The target is a WXG100 family type VII secretion target from Streptomycetaceae, and the binder is a minibinder of 67 residues.

Target sequence: MGSMSLHYAGIDSAITDLEAHSKTMHEAMTSLQDYLNSKINHELQGDYAVAAGQLATTLHNADGQMTQKITAAHQALTEIRNVIKDADMRASTHFDHVQG
Starting binder sequence: MARRLARDLVSLSEFVDDFSYFIDLLTSAIDKFIRAVPDSDDEIGRYFDRINEEFEDLLRSLRRAAR

Structure prediction before any mutation:
Amino acid sequence: MGSMSLHYAGIDSAITDLEAHSKTMHEAMTSLQDYLNSKINHELQGDYAVAAGQLATTLHNADGQMTQKITAAHQALTEIRNVIKDADMRASTHFDHVQG
Amino acid sequence: MARRLARDLVSLSEFVDDFSYFIDLLTSAIDKFIRAVPDSDDEIGRYFDRINEEFEDLLRSLRRAAR
């Protein structure tokens, strides 16, 4: 573990939390979708099957939309971490001449 | 560099608000199902409780990072 600023450690923790919680949440949503689909295929009739299907569809759509949002948040957090790292390197290596 | 960092932090704050909206939509949909199917078993409720808990923890972590 290298030397880190307070901002870097906080961002790194947020990335770790995002990855862990989003994975667990996705697994829970997928498990519920599978459970509902199993009830539809093996047990439910009529109105109950329709209601379970509607919920499973809502979960599927929400999971997809949230995955897109989570990916964007992950990219933003990663960029913040890269900016902090890049700023630290630039400050230490060059004051007279800037290279892209 | 400071501007890129500030912009990314503002973007994360806006994302937290959007994510709260998705939590509300999902909560409403599951609540509607539970009310419409009174015999819905406890398993659906347990999955929902777990999903809510993970949402709240993630939301808290993102709001901390966005401040």

The structures and the outcomes described here are all computed, and no experiment has yet tested any of them.

### Design 1: F22L and R67M

Two edits were made to the starting binder. F22, in the middle of helix 1, lay against the target's Q65, M66 and K69. R67, in the loop at the C-terminal end, had no lasting contact with the target. The pair is predicted to be helpful, and the edited binder became the incumbent. L22 kept all three of its predecessor's neighbors, while M67 gained only a glancing touch on the target's H7. Leucine is smaller than phenylalanine but still nonpolar, which may be all this site needs. The two edits were not separated, so neither can claim the gain.

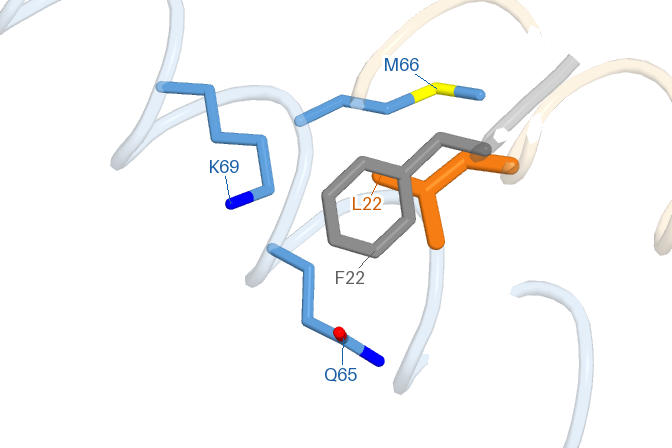
Close-up of the F22L edit, with the old side chain in gray, the new one in orange and the target's Q65, M66 and K69 in blue. The close-ups each come from a single predicted structure, whose polar contacts are dashed; a bond that most other predictions lack is treated as absent in the text.

### Design 2: F15A

This edit replaced F15, a helix 1 residue whose ring rested on the target's K69, I70 and A73. It is disfavored by the calculation. A15 retained only faint contact with K69 and A73 and lost I70 altogether. The binder's F19 also shifted, leaving M25 and M66 for K69. The likely reason is size: a methyl group covers far less nonpolar surface than an aromatic ring. The incumbent was kept.

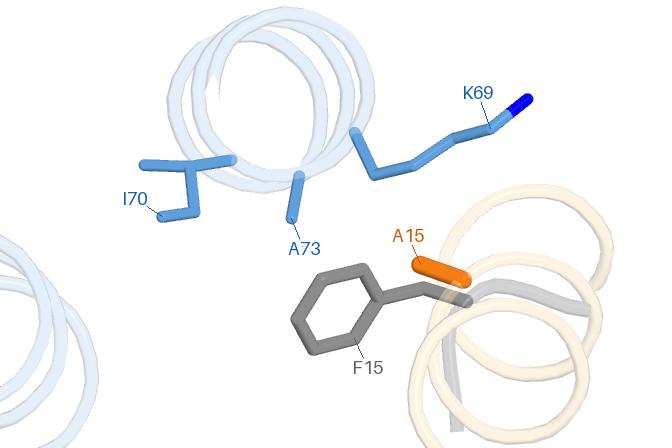
Close-up of the F15A edit beside the target's K69, I70 and A73.

### Design 3: I44Q

I44 sits near the start of helix 2, where it was in contact with the target's L32, Y35 and L36. Exchanging it for glutamine is predicted to be harmful, so the incumbent stood. The new side chain could not be placed dependably, and its contacts are therefore unknown. A polar amide probably suits this largely nonpolar patch less well than a branched hydrocarbon does.

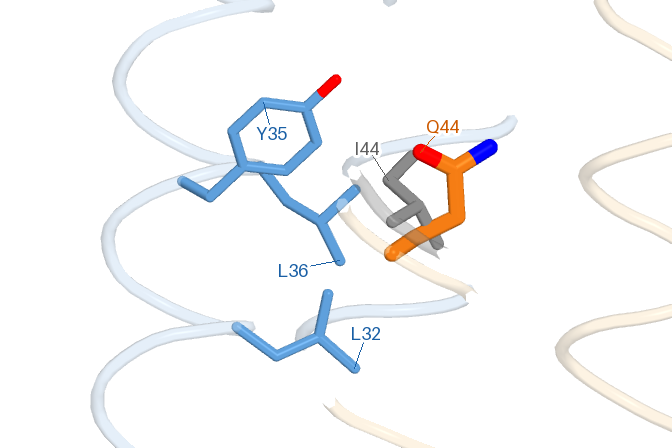
Close-up of the I44Q edit beside the target's L32, Y35 and L36.

### Design 4: D8Y, I23V and I44L

Three edits were combined. D8, early in helix 1, touched the target's A76, E79 and I80, with its negative charge close to that of E79. I23, further along the same helix, met M66. I44 met L32, Y35 and L36, as before. The combination is predicted to be harmful and was not carried forward. None of the three new side chains was modelled with any certainty, so the contacts do not explain the result, and nothing shows which edit was at fault.

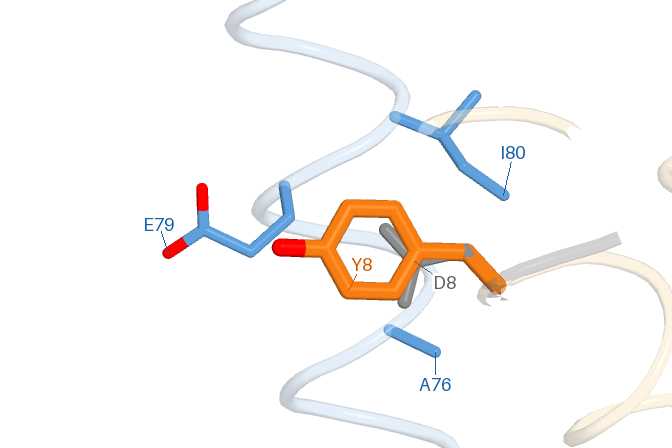
Close-up of the D8Y edit beside the target's A76, E79 and I80.

### Design 5: E43Y

E43, at the beginning of helix 2, leaned against the target's Y35. Replacing it with tyrosine is predicted to be harmless, with no real change in either direction, and the incumbent was retained. Y43 still met Y35, but the binder's Y47 gave up Y35 and moved onto A28. One contact gained for one lost may be why the edit made so little difference.

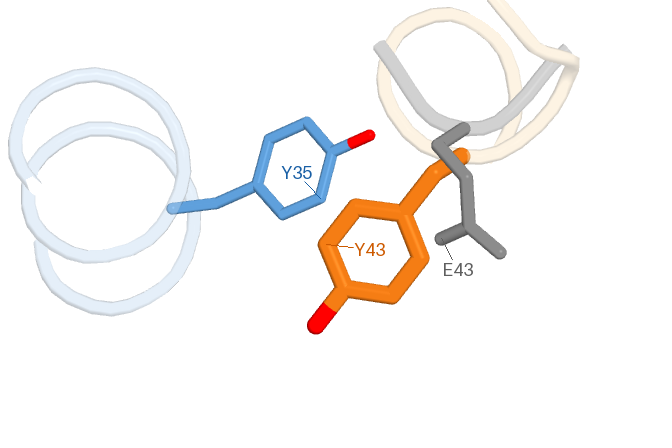
Close-up of the E43Y edit beside the target's Y35.

### Design 6: D8H, Y47K and M67L

Here D8, with its contacts to A76, E79 and I80, was edited together with Y47 and M67. Y47, in the first half of helix 2, covered the target's S31, L32 and Y35, and M67 only grazed H7. The set is predicted to be harmless, about level with the incumbent, which remained in place. H8 kept E79 and I80. K47 stayed on L32 and Y35 and formed a hydrogen bond to S31, while L67 touched nothing steadily. Elsewhere, the binder's S61 lost its hydrogen bond to D17. The new polar contact may have made up for losses such as this one, though the edits were never tried singly.

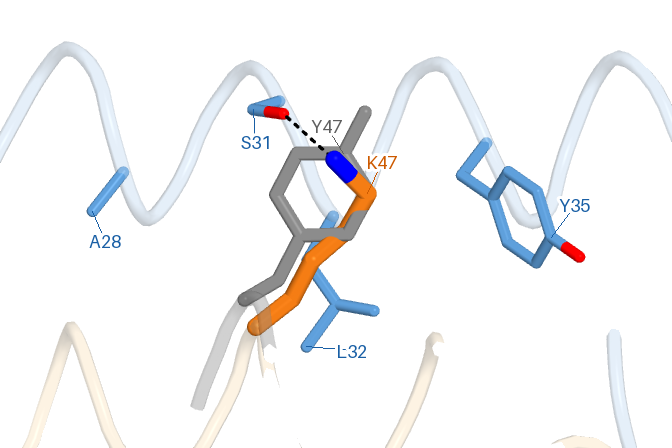
Close-up of the Y47K edit beside the target's A28, S31, L32 and Y35.

### Design 7: F33V and A36V

Both edits fall at the end of helix 1. F33 filled a site lined by the target's L36, A51, A52 and L55, and A36 made slight contact with Y48. Together the edits are disfavored by the calculation, and the incumbent survived. V33 held on to A51 and L55 but lost L36 and A52. V36 gained only weak touches on D47, Y48 and A51. Valine is probably too small to fill the space left by the phenylalanine ring, although the two edits were not tested apart.

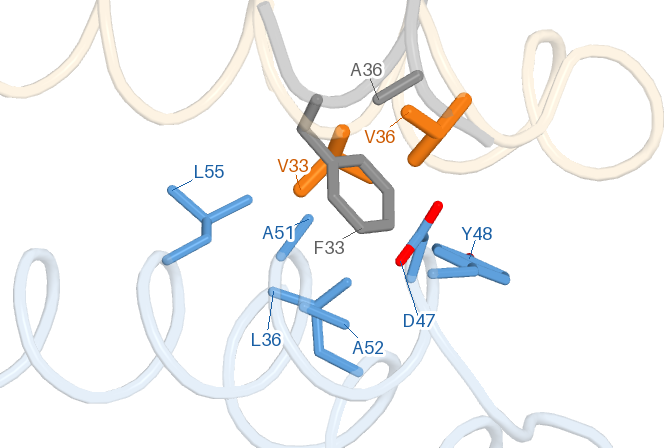
Close-up of the F33V and A36V edits beside the target's L36, D47, Y48, A51, A52 and L55.

### Design 8: L12V and E54I

L12, in helix 1, was in contact with the target's A73, A76, L77 and I80. E54, in the middle of helix 2, made a hydrogen bond to H21 and also touched T24 and M25. Changing both is predicted to be harmful, and the incumbent was not replaced. V12 reached only L77. I54 still met H21, T24 and M25, but without the hydrogen bond. The shorter side chain at 12 and the missing polar group at 54 could each have contributed, and the design cannot tell them apart.

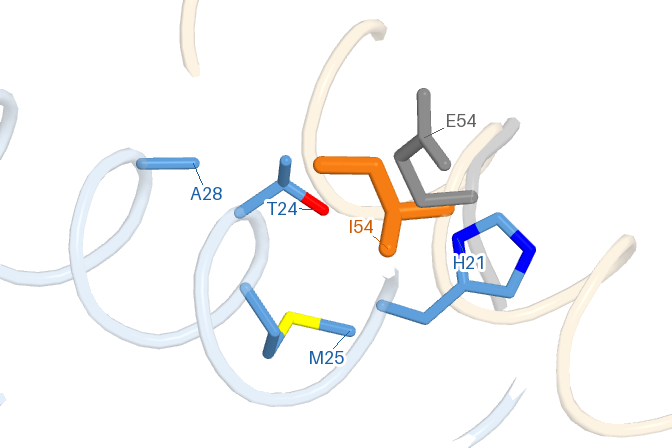
Close-up of the E54I edit beside the target's H21, T24, M25 and A28.

### Design 9: F15H, L62F and R64K

F15, on K69, I70 and A73, was edited again, along with two residues late in helix 2: L62, which lightly touched the target's A14 and L77, and R64, which had no steady partner. The combination is strongly disfavored by the calculation, a large step down from the incumbent, which was kept. All three new side chains were left without a dependable position. Histidine is smaller and more polar than phenylalanine, which may have hurt at 15, but the blame cannot be assigned.

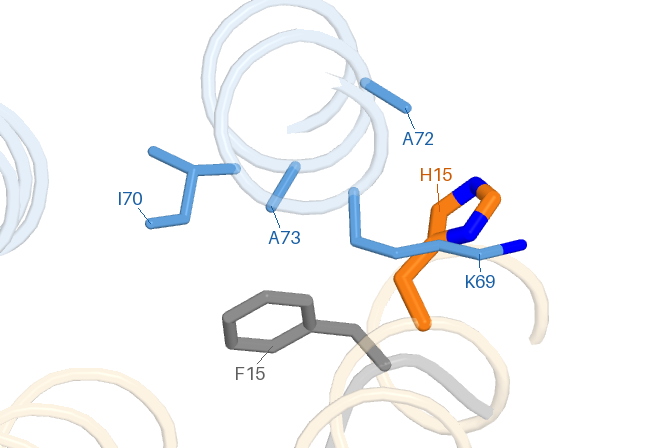
Close-up of the F15H edit beside the target's K69, I70, A72 and A73.

### Design 10: D18I

D18, in helix 1, formed a salt bridge with the target's K69. Its replacement by isoleucine is predicted to be harmful, and the incumbent went unchanged. I18 still lay against K69, but it carries no charge and could not keep the salt bridge. Since the contact itself survived, the lost charge pairing is the likeliest reason.

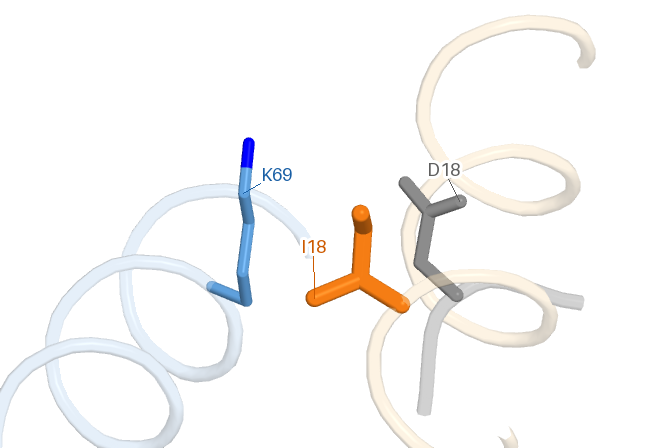
Close-up of the D18I edit beside the target's K69.

### Design 11: D8A, F19V and Y47L

Three edits were made at once. D8 touched A76, E79 and I80, F19 in helix 1 met M25, M66 and I70, and Y47 covered S31, L32 and Y35. The trio is predicted to be helpful, and it became the new incumbent. A8 kept all three of its contacts, V19 moved onto K69, and L47 stayed on S31 and L32. The binder's R4 also gained a salt bridge with D86. Removing a negative charge from beside E79 is a plausible benefit, but the edits were not isolated.

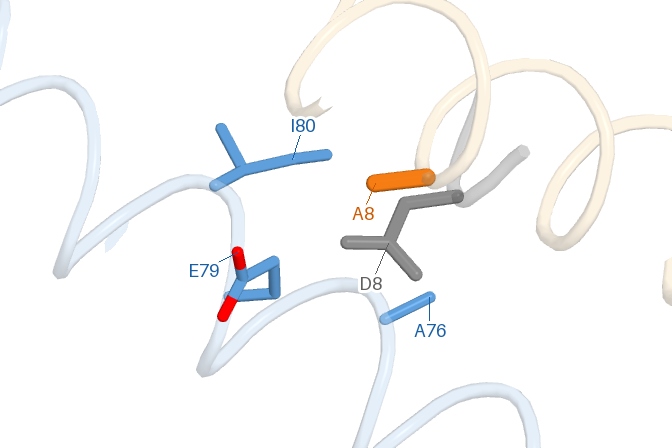
Close-up of the D8A edit beside the target's A76, E79 and I80.

### Design 12: F15A and I51M

The F15A edit returned, now on a binder carrying V19 instead of F19, and was paired with I51M. F15 still met K69, I70 and A73, while I51, in helix 2, met A28 and M29. This pair is favored by the calculation and became the incumbent. A15 settled on A72 and A73, and M51 reached M29, L32 and L59. The longer, flexible methionine may have supplied nonpolar contact that alanine gave up. F15A alone had been predicted to be harmful in the earlier binder, so its effect seems to depend on its surroundings.

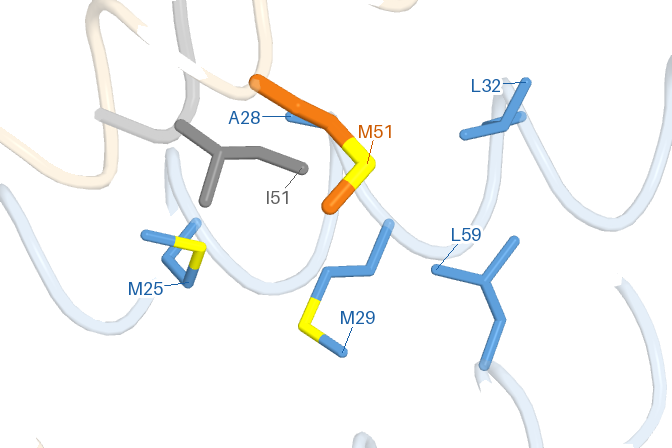
Close-up of the I51M edit beside the target's M25, A28, M29, L32 and L59.

### Design 13: I44L

In this incumbent I44 touched the target's Y35 and L36. Leucine in its place is predicted to be helpful, and the edit was carried forward. The contacts do not show why: L44 kept Y35 but not L36, and the binder's M51 lost L32 and L59. What can be said is that leucine preserves the nonpolar character of the site, which glutamine did not.

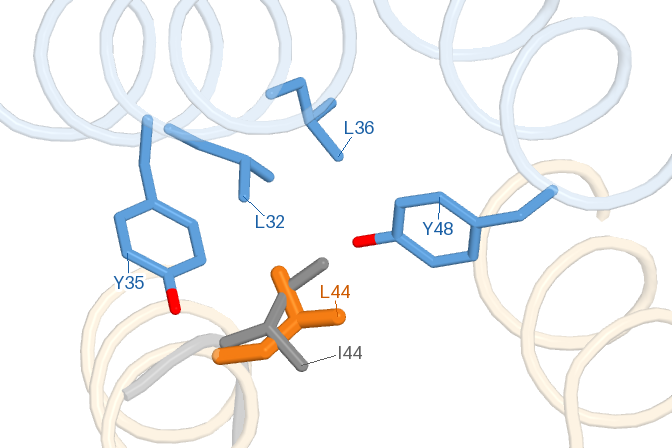
Close-up of the I44L edit beside the target's L32, Y35, L36 and Y48.

### Design 14: L9A and F33V

L9, in helix 1, rested on the target's I80, and F33 now touched L36, Y48, A51, A52 and L55. Editing both is predicted to be harmful, so the incumbent held. A9 had only faint contact with I80 and the target's M1. V33 kept Y48, A51 and L55 but again lost L36 and A52. Both new side chains are smaller, and reduced nonpolar contact is the probable cause.

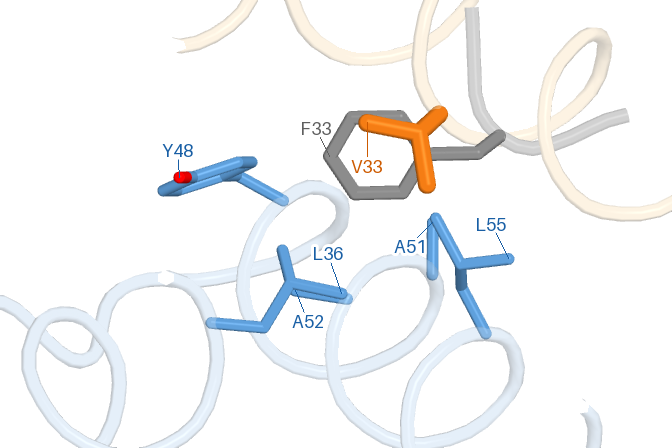
Close-up of the F33V edit beside the target's L36, Y48, A51, A52 and L55.

### Design 15: L5G and L26V

L5, near the start of helix 1, lay on I80, and L26, later in that helix, met M29, L59 and A62. Trimming both is predicted to be harmless, and the incumbent was retained. G5 made only a trace of contact with V83, and V26 touched its three former neighbors weakly. The binder's M51 regained L32 and L59, which may have offset those losses.

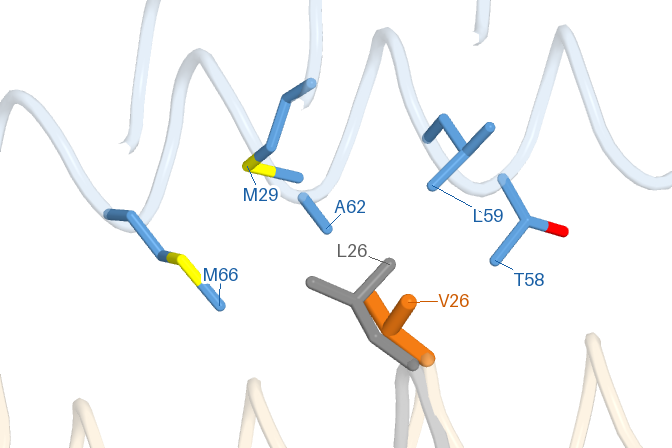
Close-up of the L26V edit beside the target's M29, T58, L59, A62 and M66.

### Design 16: T27S, F33V and D57E

T27, in helix 1, had no steady contact with the target. F33 touched L36, Y48, A51, A52 and L55, and D57, in helix 2, touched H21. The three edits together are strongly disfavored by the calculation, and the incumbent remained. S27 was still without a partner and E57 still met H21, whereas V33 once more lost L36 and A52. The smaller side chain at 33 is the clearest visible loss, yet it may not account for so large a drop.

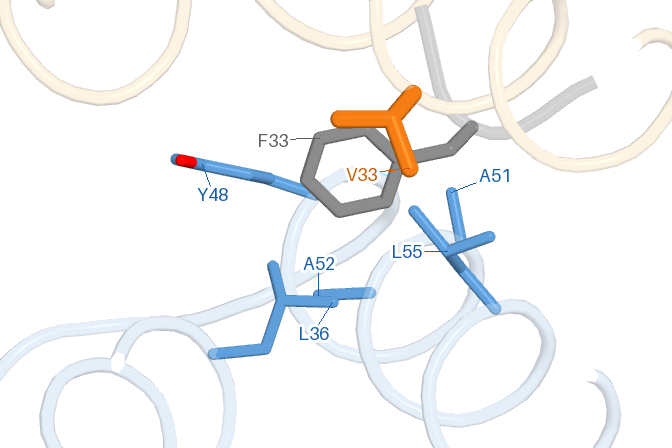
Close-up of the F33V edit beside the target's L36, Y48, A51, A52 and L55.

### Design 17: L9A and A36V

L9 again started on I80, and A36 had a slight touch on A51. This pair is predicted to be harmless, which left the incumbent in place. A9 kept a faint contact with I80, and V36 gained fuller contact with D47 and A51. That gain may have balanced the loss at 9. L9A had fared worse beside F33V, which points to position 33 as the costlier change there, without proving it.

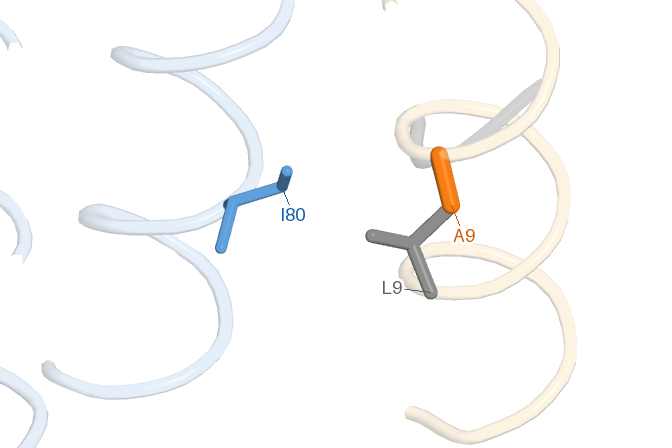
Close-up of the L9A edit beside the target's I80.

### The final design

The incumbent after Design 13 was never displaced and is the overall best. It carries D8A, F15A, F19V, F22L, I44L, Y47L, I51M and R67M, and is predicted to bind much better than the starting binder.

Final binder sequence: MARRLARALVSLSEAVDDVSYLIDLLTSAIDKFIRAVPDSDDELGRLFDRMNEEFEDLLRSLRRAAM

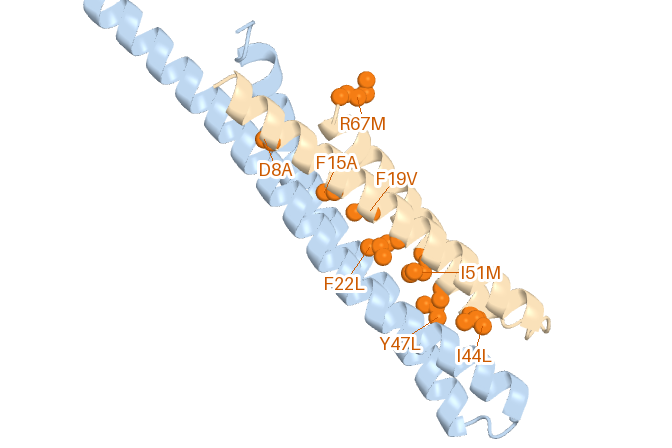
The whole final complex, with the target in pale blue, the binder in pale orange and the side chains that differ from the start as orange spheres.

### What this target wants from a binder

The predictions favor two binder helices that present mostly nonpolar side chains, with a few well-placed charges. In helix 1, position 33 is the firmest lesson: keep phenylalanine against the target's L36, Y48, A51, A52 and L55, because every design with valine there was disfavored, though always alongside other edits. Leucine serves at 22, against Q65 and M66. Positions 5, 9 and 26 seem more tolerant of trimming, at least in the pairings tried.

Position 15 depends on context. Alanine was disfavored alone beside F19, but was accepted with V19 and M51 in place. In helix 2, position 44 wants a nonpolar side chain near Y35. Leucine was favored there on its own in the later binder, and glutamine was disfavored. Leucine at 47 and methionine at 51 belong to favored combinations, but neither was tested alone.

Charge should match the target locally. D18 should stay acidic to pair with K69, as its single edit showed. D41 pairs with K39, and R4 with E79 and D86, though neither was varied. Near E79, an acidic residue at 8 is best avoided. Alanine there was part of a favored set, while tyrosine appeared in a disfavored one. At 54, glutamate's hydrogen bonding appears worth keeping, with the doubt that its only replacement came together with L12V.